# Side-chain variation at a nanobody interface with a sesame DUF4219 protein

A glutamate projecting from a helix, one turn from a pair of tyrosines, marks the site examined on the DUF4219 domain-containing protein of Sesamum. In the starting nanobody, CDR2 faced this glutamate, while CDR3 paired with a strand near the target's N-terminus. All structures were computer models, and all effects on binding were predicted from them rather than measured.

Target sequence: MSSLAKQISVPIFSGQNYDYWAIKMKTYFQSHKLWEIVEEGVTLPEDSSTSSSAEKGKLENKKAKDSEALYYIQTAVADHIFSRISVATSAKEAWNILQKEYQGSAKVRIIKLQTLRSDFEK

Starting nanobody: QLQLVESGGGLVQAGGSMRLSCAASGTSNPDVNGWHRQAPGKQRELVARIIGGAAKYDDSVKGRFTISRDNTKNTVYLQMNSLKVEDTAVYYCAATVLFRSGGWLILFEYWGQGTQVTVSS

Here is the predicted structure of the unmutated complex.
């Protein structure tokens, strides 16, 4: 016997309307205390031999949050987008790949057109 | 037809140990992934969650509680050591079902019926 406790919906990113998807996904992460790990990532200490038990415990919880966030990013994208982020091993890395490729699409399009025009004039 | 079957609750003295288990069955193949608890007069709170092999714990139980998963039995466990009176609560297991439909990712979270854990001084 079980009962429904929560239902949440986010759009699946297919390569269009990145800004819409990113806002919805960020809102989801903020409501679940996951946005900080997506934005800042997991910072490993340079010398792990000096870490206290408390510091190691906090790091483990950050790694757990990172794994959870990465899972949701991977699940909230279409299969052809997943192939572009499949190399990412952190939520931050996956998020940054999508942001770099899609957030600046209008700006990148303008730069690309300017580059092609310059090449043609040569 | 999701079914979550919790077991292992009961009465234990402070300082003692107890292991809870939760088995999931049904056609949706849920991801049984966590434990929540609700003490009298309080809101339900996350105790432990395990997703993708990574475990997360509430600060109040770190070092005392351990969540683990047996994927071959679709079962999640909560090992509770060094129990305190403030750990007294109804403990609910949680499962997640994900659907992709109509361009949306839909997440359902289900809770079991709960099992009482009572820690006496």
């Amino acid at each position: 016997m079980s009962s429904l406790a929560k239902q949440i919906s986010v759009p699946i990113f297919s390569g269009q309307n990145y800004d819409y998807w990113a806002i919805k996904m960020k809102t989801y992460f903020q409501s679940h205390k996951l946005w900080e790990i997506v934005e800042e990532g997991v910072t490993l200490p340079e010398d792990s031999s000096t870490s206290s038990s408390a510091e190691k415990g906090k790091l483990e919880n950050k790694k757990a949050k990172d794994s959870e966030a990465l899972y949701y990013i991977q699940t909230a994208v279409a299969d052809h987008i997943f192939s572009r982020i499949s190399v990412a091993t952190s939520a931050k890395e996956a998020w940054n790949i999508l942001q770099k490729e899609y957030q600046g699409s209008a700006k990148v399009r303008i730069i690309k057109l300017q580059t092609l025009r310059s090449d043609f004039e040569k | 037809q999701l079914q979550l079957v919790e077991s292992g609750g009961g009465l234990v003295q402070a300082g003692g140990s107890m292991r809870l288990s939760c088995a999931a069955s049904g056609t949706s193949n849920p991801d049984v992934n966590g434990w929540h608890r609700q003490a009298p007069g309080k809101q339900r709170e996350l105790v432990a969650r395990i997703i993708g092999g990574a475990a997360k714990y509430d600060d109040s139980v770190k070092g005392r509680f351990t969540i683990s998963r047996d994927n071959t039995k679709n079962t999640v466990y909560l090992q509770m050591n060094s129990l305190k009176v403030e750990d007294t609560a109804v403990y609910y297991c949680a499962a997640t079902v994900l659907f992709r439909s109509g361009g949306w990712l839909i997440l359902f979270e289900y809770w079991g019926q709960g099992t009482q854990v009572t820690v006496s001084s």

Residues are numbered sequentially along each chain, without an antibody numbering scheme. Each step mutated the current lead, meaning the best nanobody up to that point.

1. L98->Y replaced a CDR3 leucine that rested against target Y71. Predicted affinity decreased, and the starting design remained the current lead. The variant could not be placed reliably on the target, so crowding by the larger ring was only a possible explanation.

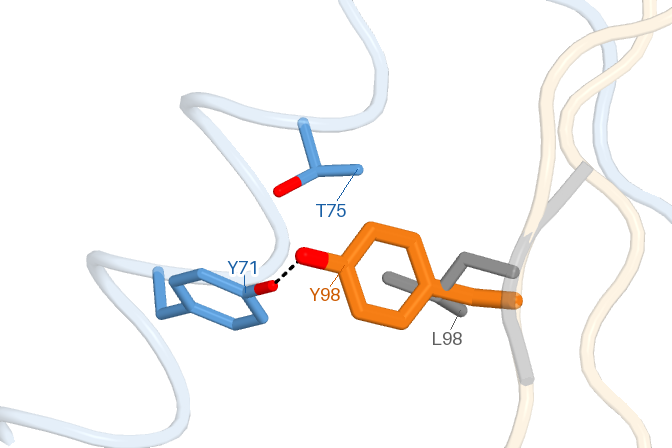
L98->Y near target Y71 and T75, with the old side chain in gray, the new one in orange and target residues in blue. Only one of the repeated predictions is pictured each time, with dashes for its possible hydrogen bonds; the discussion ignores those that don't recur across predictions.

2. I51->R and A54->G altered two CDR2 residues that touched target E68 and A64, respectively. The pair was predicted to destabilize the complex and was dropped. No dependable binding geometry emerged, and the effect of adding a long, charged side chain could not be separated from that of removing a methyl group.

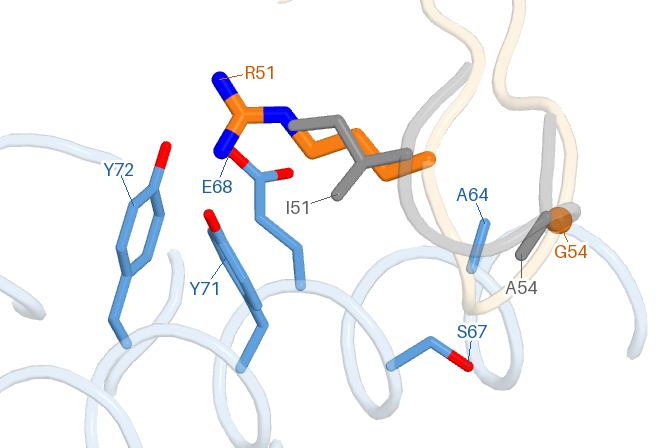
I51->R and A54->G, laid onto the earlier design's pose, near target A64, E68, Y71 and Y72.

3. L107->I changed a CDR3 residue that contacted target Y72 and shared a backbone hydrogen bond with target I8. Predicted affinity increased, making this variant the current lead. Isoleucine kept the backbone bond and lay against target Y28, while binder E109 gained a hydrogen bond to target H32. Its β-branched side chain may have suited both the extended strand and the neighboring aromatic surface.

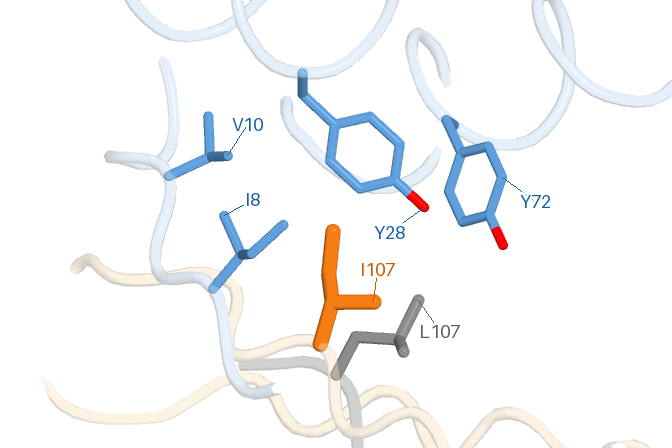
L107->I among target I8, V10, Y28 and Y72.

4. K56->R was combined with E109->Y. In CDR2, K56 had lain along target N61, A64 and K65 and formed a salt bridge with E68. In CDR3, E109 had paired with the backbone of target A5 and K6 and hydrogen-bonded to H32. The combination was predicted to stabilize the complex and was carried forward. R56 preserved the lysine's contacts, although its charge sat close to that of target K65. Y109 kept the backbone pairing, touched target I8 and hydrogen-bonded to both Y28 and H32. Either the broader guanidinium group or the added ring could have been responsible.

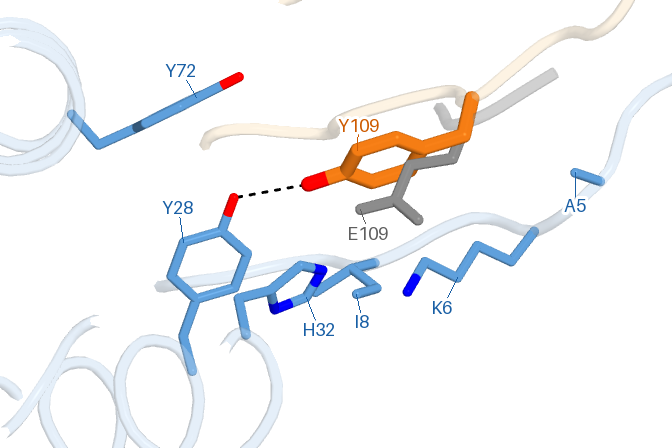
E109->Y beside target K6, I8, Y28 and H32.

5. I107->F put an aromatic ring where isoleucine now contacted target Y28 and Y72. The mutation was predicted to be tolerated without benefit, so I107 stayed. Phenylalanine reached both tyrosines and also leaned on target I8, suggesting that there was room for a larger hydrophobic group but little reward for it.

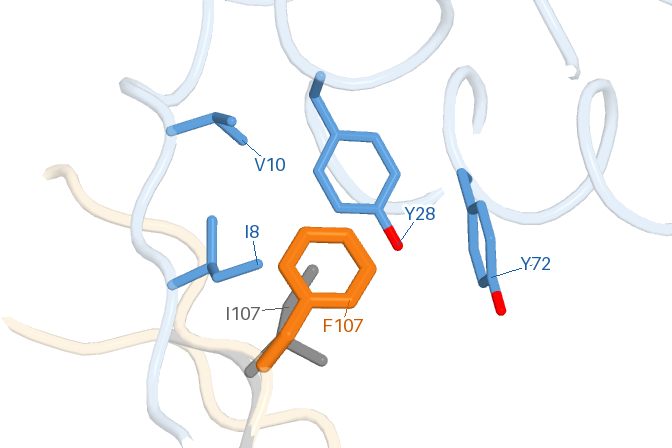
I107->F with target I8, V10, Y28 and Y72.

6. I107->S exchanged the same isoleucine, next to target Y28 and Y72, for a small polar residue. This was predicted to be damaging and was not kept. Serine maintained the backbone bond to target I8 but reached neither tyrosine, implying that nonpolar packing contributed beyond strand pairing alone.

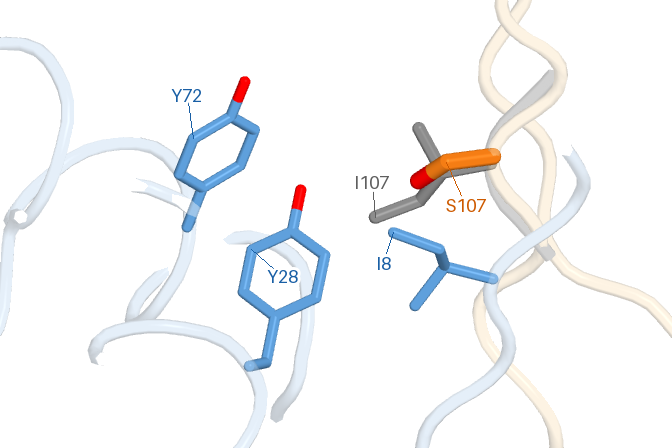
I107->S near target I8, Y28 and Y72.

7. W104->Y and Y109->D were introduced together in CDR3. W104 had covered target S9, V10 and P11, and the Y109 side chain had engaged target K6, I8, Y28 and H32. Predicted affinity was essentially unchanged, and the current lead stood. Y104 covered the same stretch, whereas D109 retained only the backbone bonds. Unless the mutations offset each other, a smaller ring sufficed at 104 and the side-chain contacts at 109 mattered little.

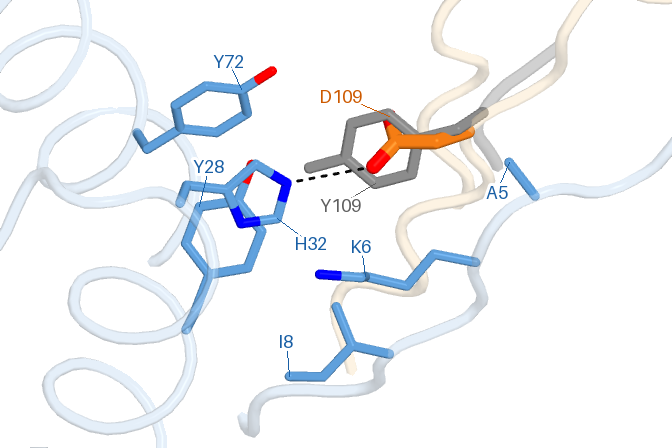
Y109->D alongside target K6, I8, Y28 and H32.

8. R49->Y replaced a CDR2 arginine that formed a salt bridge with target E68. The complex was predicted to be less stable, so arginine was retained. Tyrosine still touched and hydrogen-bonded to E68, but binder R56 also lost its salt bridge to that glutamate. A neutral hydrogen bond probably could not replace the lost charge pairing.

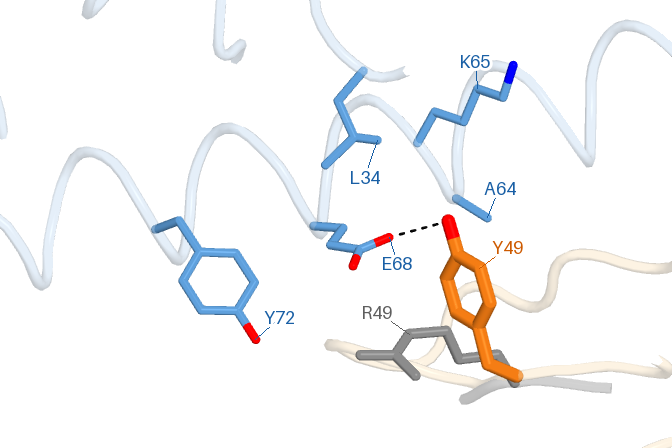
R49->Y facing target K65, E68 and Y72.

9. L105->W and I107->F enlarged two CDR3 side chains. L105 had nestled against target V10, T75 and A76, and I107 against target Y28 and Y72. Predicted affinity fell sharply, and the pair was discarded. W105 kept its backbone bond to V10, but its packing moved from V10 to target I12, and binder L98 lost contact with target Y71. Because F107 alone had been tolerated, the likely cause was the bulk of tryptophan, perhaps aggravated by the second ring.

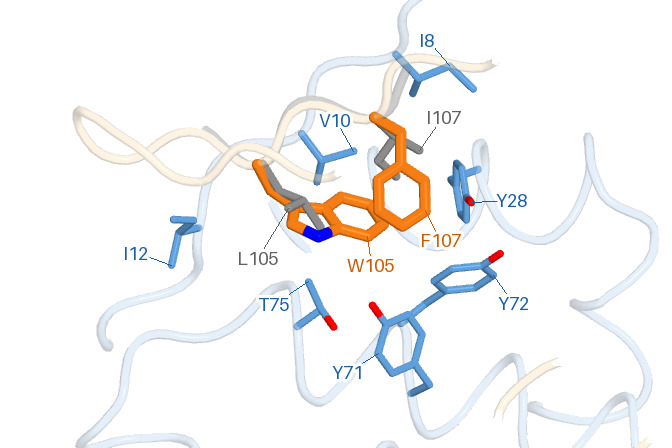
L105->W and I107->F among target V10, I12, Y28, Y72 and T75.

10. L98->F was paired with Y110->T, at CDR3 positions that had touched target Y71 and target S3 and L4, respectively. Together they were predicted to destabilize the complex, and neither was adopted. F98 spread across target Y71, Y72 and T75, but T110 contacted only target A5, and the binder framework lost its contacts with target S2. Losses along the target's N-terminus may have outweighed the added packing, although neither mutation was tested alone.

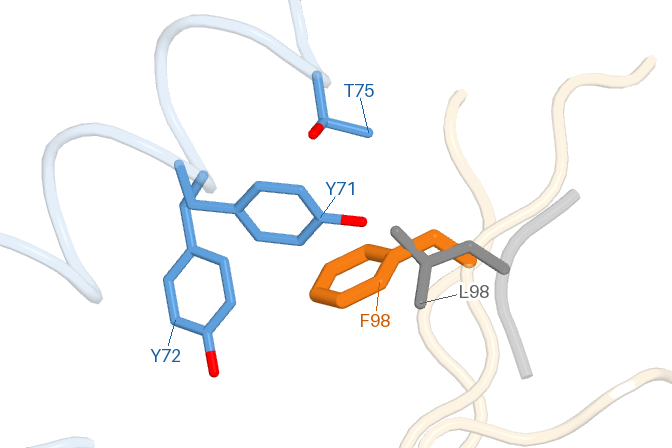
L98->F beside target Y71, Y72 and T75.

11. T96->I changed a CDR3 threonine that only grazed target Y72. The mutation was predicted to be advantageous and entered the current lead. Isoleucine likewise made little contact, so direct packing did not explain the gain. Elsewhere, binder D31 gained a hydrogen bond to target Y71, and binder L2 and L4 gained hydrogen bonds to target S3, while a few other contacts lapsed. An indirect effect on the seating of the loop was plausible.

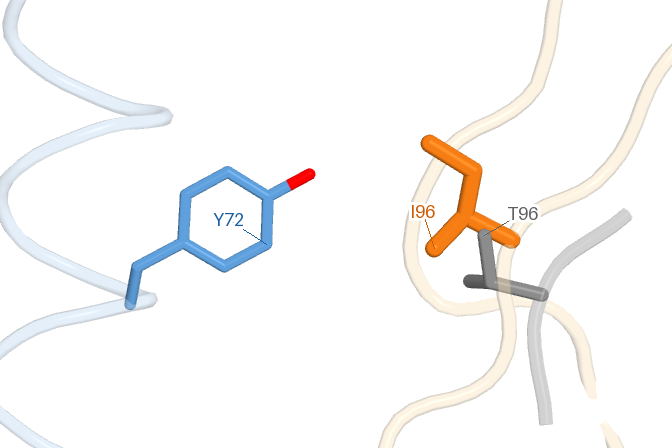
T96->I near target Y72.

12. V32->K placed a positive charge in CDR1, where valine had been marginally in contact with target E68 and Y72. A large decrease in predicted affinity followed, and valine stayed. Lysine formed a salt bridge with E68, so the new contacts did not account for the loss. It may have disturbed CDR1 packing or crowded a glutamate already served by two arginines.

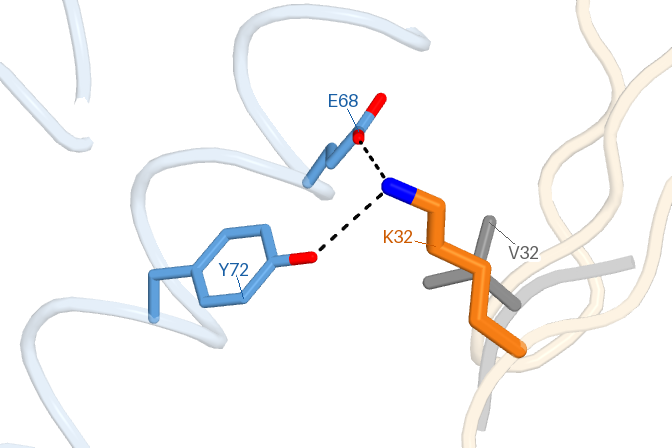
V32->K with target E68 and Y72.

13. D31->F accompanied Y109->Q. In CDR1, D31 had touched and hydrogen-bonded to target Y71, while Y109 had contacted target K6, I8, Y28 and H32. The pair was predicted to be severely damaging and was rejected. F31 found no consistent partner, and Q109 kept only its backbone bonds and contact with K6. Since aspartate had been tolerated at 109 in step 7, the loss of D31 was the likelier cause, though it was not isolated.

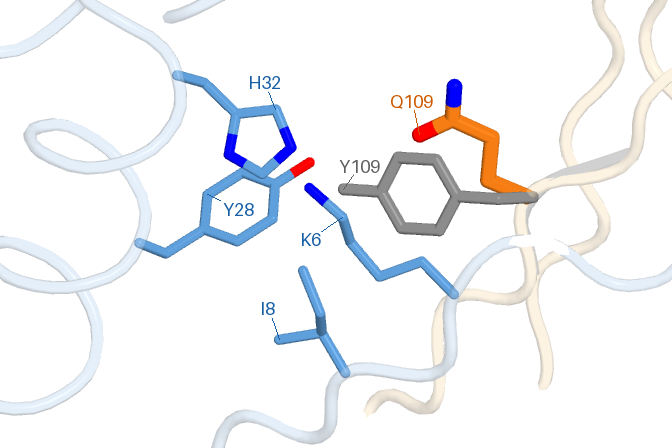
Y109->Q near target K6, I8, Y28 and H32.

14. R56->G removed the side chain that ran along target N61, A64 and K65 and paired with E68. Predicted affinity decreased, leaving the current lead in place. Glycine scarcely reached N61 and A64. Contacts gained elsewhere apparently did not compensate for the missing salt bridge and packing against the helix.

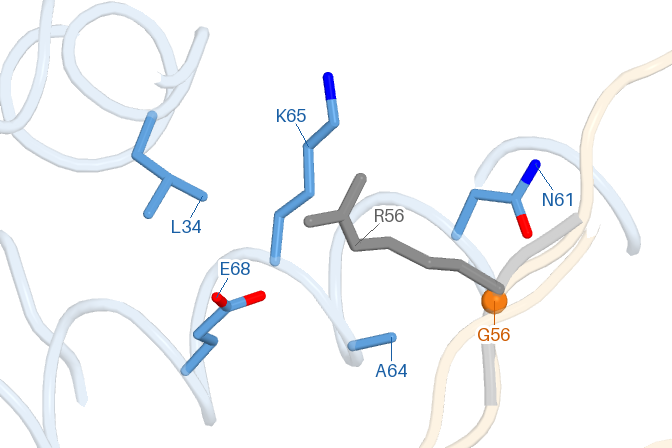
R56->G opposite target N61, A64, K65 and E68.

15. R100->L replaced a CDR3 arginine that lay against target I12 and T75, hydrogen-bonded to the V77 backbone and formed a salt bridge with D79. This was predicted to destabilize the complex greatly and was not carried forward. Leucine touched only I12, and the hydrogen bond between binder D31 and target Y71 also disappeared. The site appeared to need arginine's reach and charged tip, which a hydrocarbon side chain could not supply.

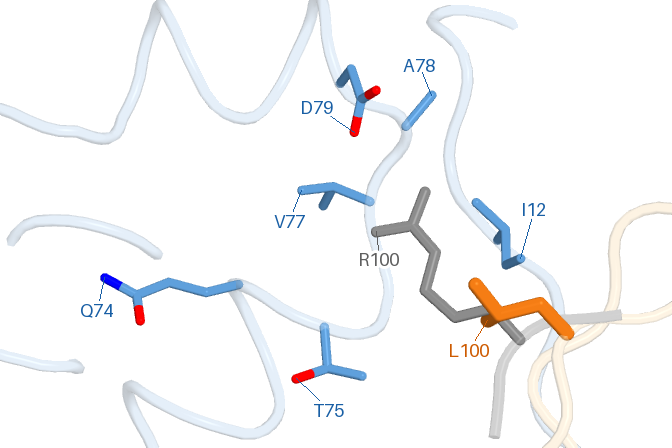
R100->L among target I12, T75, V77 and D79.

16. R49->H and A55->I were made in CDR2, where R49 formed a salt bridge with target E68 and A55 merely brushed target E60, N61 and A64. The variant had lower predicted affinity and was set aside. H49 offered E68 only a hydrogen bond, and I55 remained peripheral. As in step 8, lost charge pairing was the probable reason, although a cost from I55 could not be excluded.

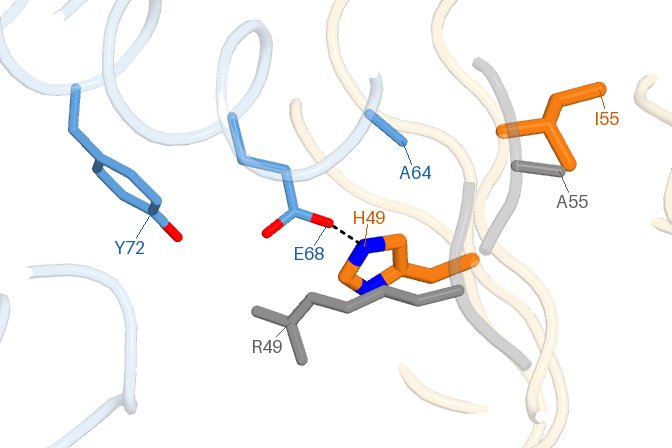
R49->H and A55->I near target A64, E68 and Y72.

17. Y109->E restored the starting residue where tyrosine touched target K6 and I8 and hydrogen-bonded to Y28 and H32. The reversion was predicted to be neutral, and Y109 was kept. Glutamate preserved those hydrogen bonds and the backbone pairing but no longer touched I8. This suggested that the gain in step 4 owed more to K56->R, although the background had since changed at position 96.

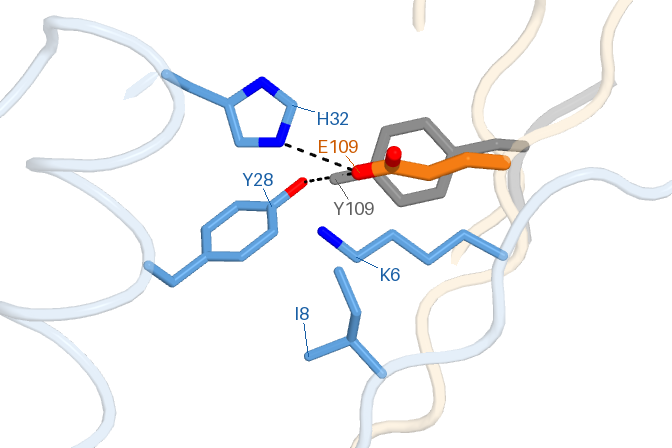
Y109->E beside target K6, I8, Y28 and H32.

The best design overall was the one formed in step 11, carrying K56->R, T96->I, L107->I and E109->Y. Its predicted affinity was far higher than that of the starting nanobody, and its interface was modelled with confidence.

Final nanobody: QLQLVESGGGLVQAGGSMRLSCAASGTSNPDVNGWHRQAPGKQRELVARIIGGAARYDDSVKGRFTISRDNTKNTVYLQMNSLKVEDTAVYYCAAIVLFRSGGWLIIFYYWGQGTQVTVSS

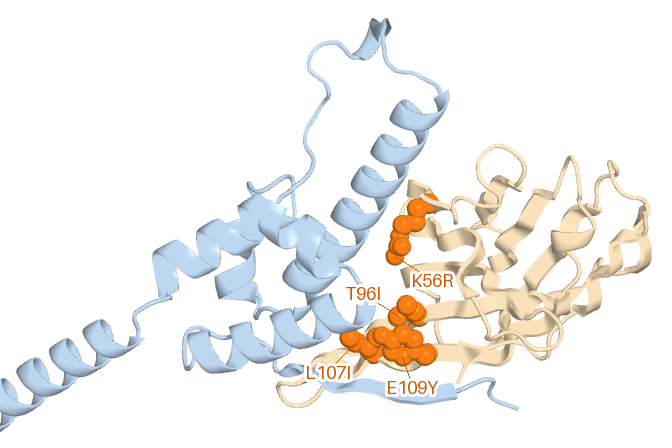
The final complex, with the target in pale blue, the binder in pale orange and side chains that differ from the start as orange spheres.

Taken together, the predictions favored a CDR3 that paired its backbone with the target's N-terminal strand, supported by arginines at two acidic sites. Binder R49 and R56 engaged target E68, and binder R100 engaged target D79. Along the paired strand, the models favored leucine at binder position 105 and isoleucine or phenylalanine at 107. Position 104 accepted tryptophan or tyrosine, and 109 accepted tyrosine or an acidic residue. Near target Y71 and Y72, the preferred binder residues were D31, V32, I96 and L98.

The predictions argued against replacing any of the three arginines with a neutral residue, or introducing lysine at 32, tyrosine at 98 or serine at 107. On the evidence of paired mutations, they also disfavored tryptophan at 105 and phenylalanine at 31 and, less certainly, supported keeping binder I51, A54 and Y110.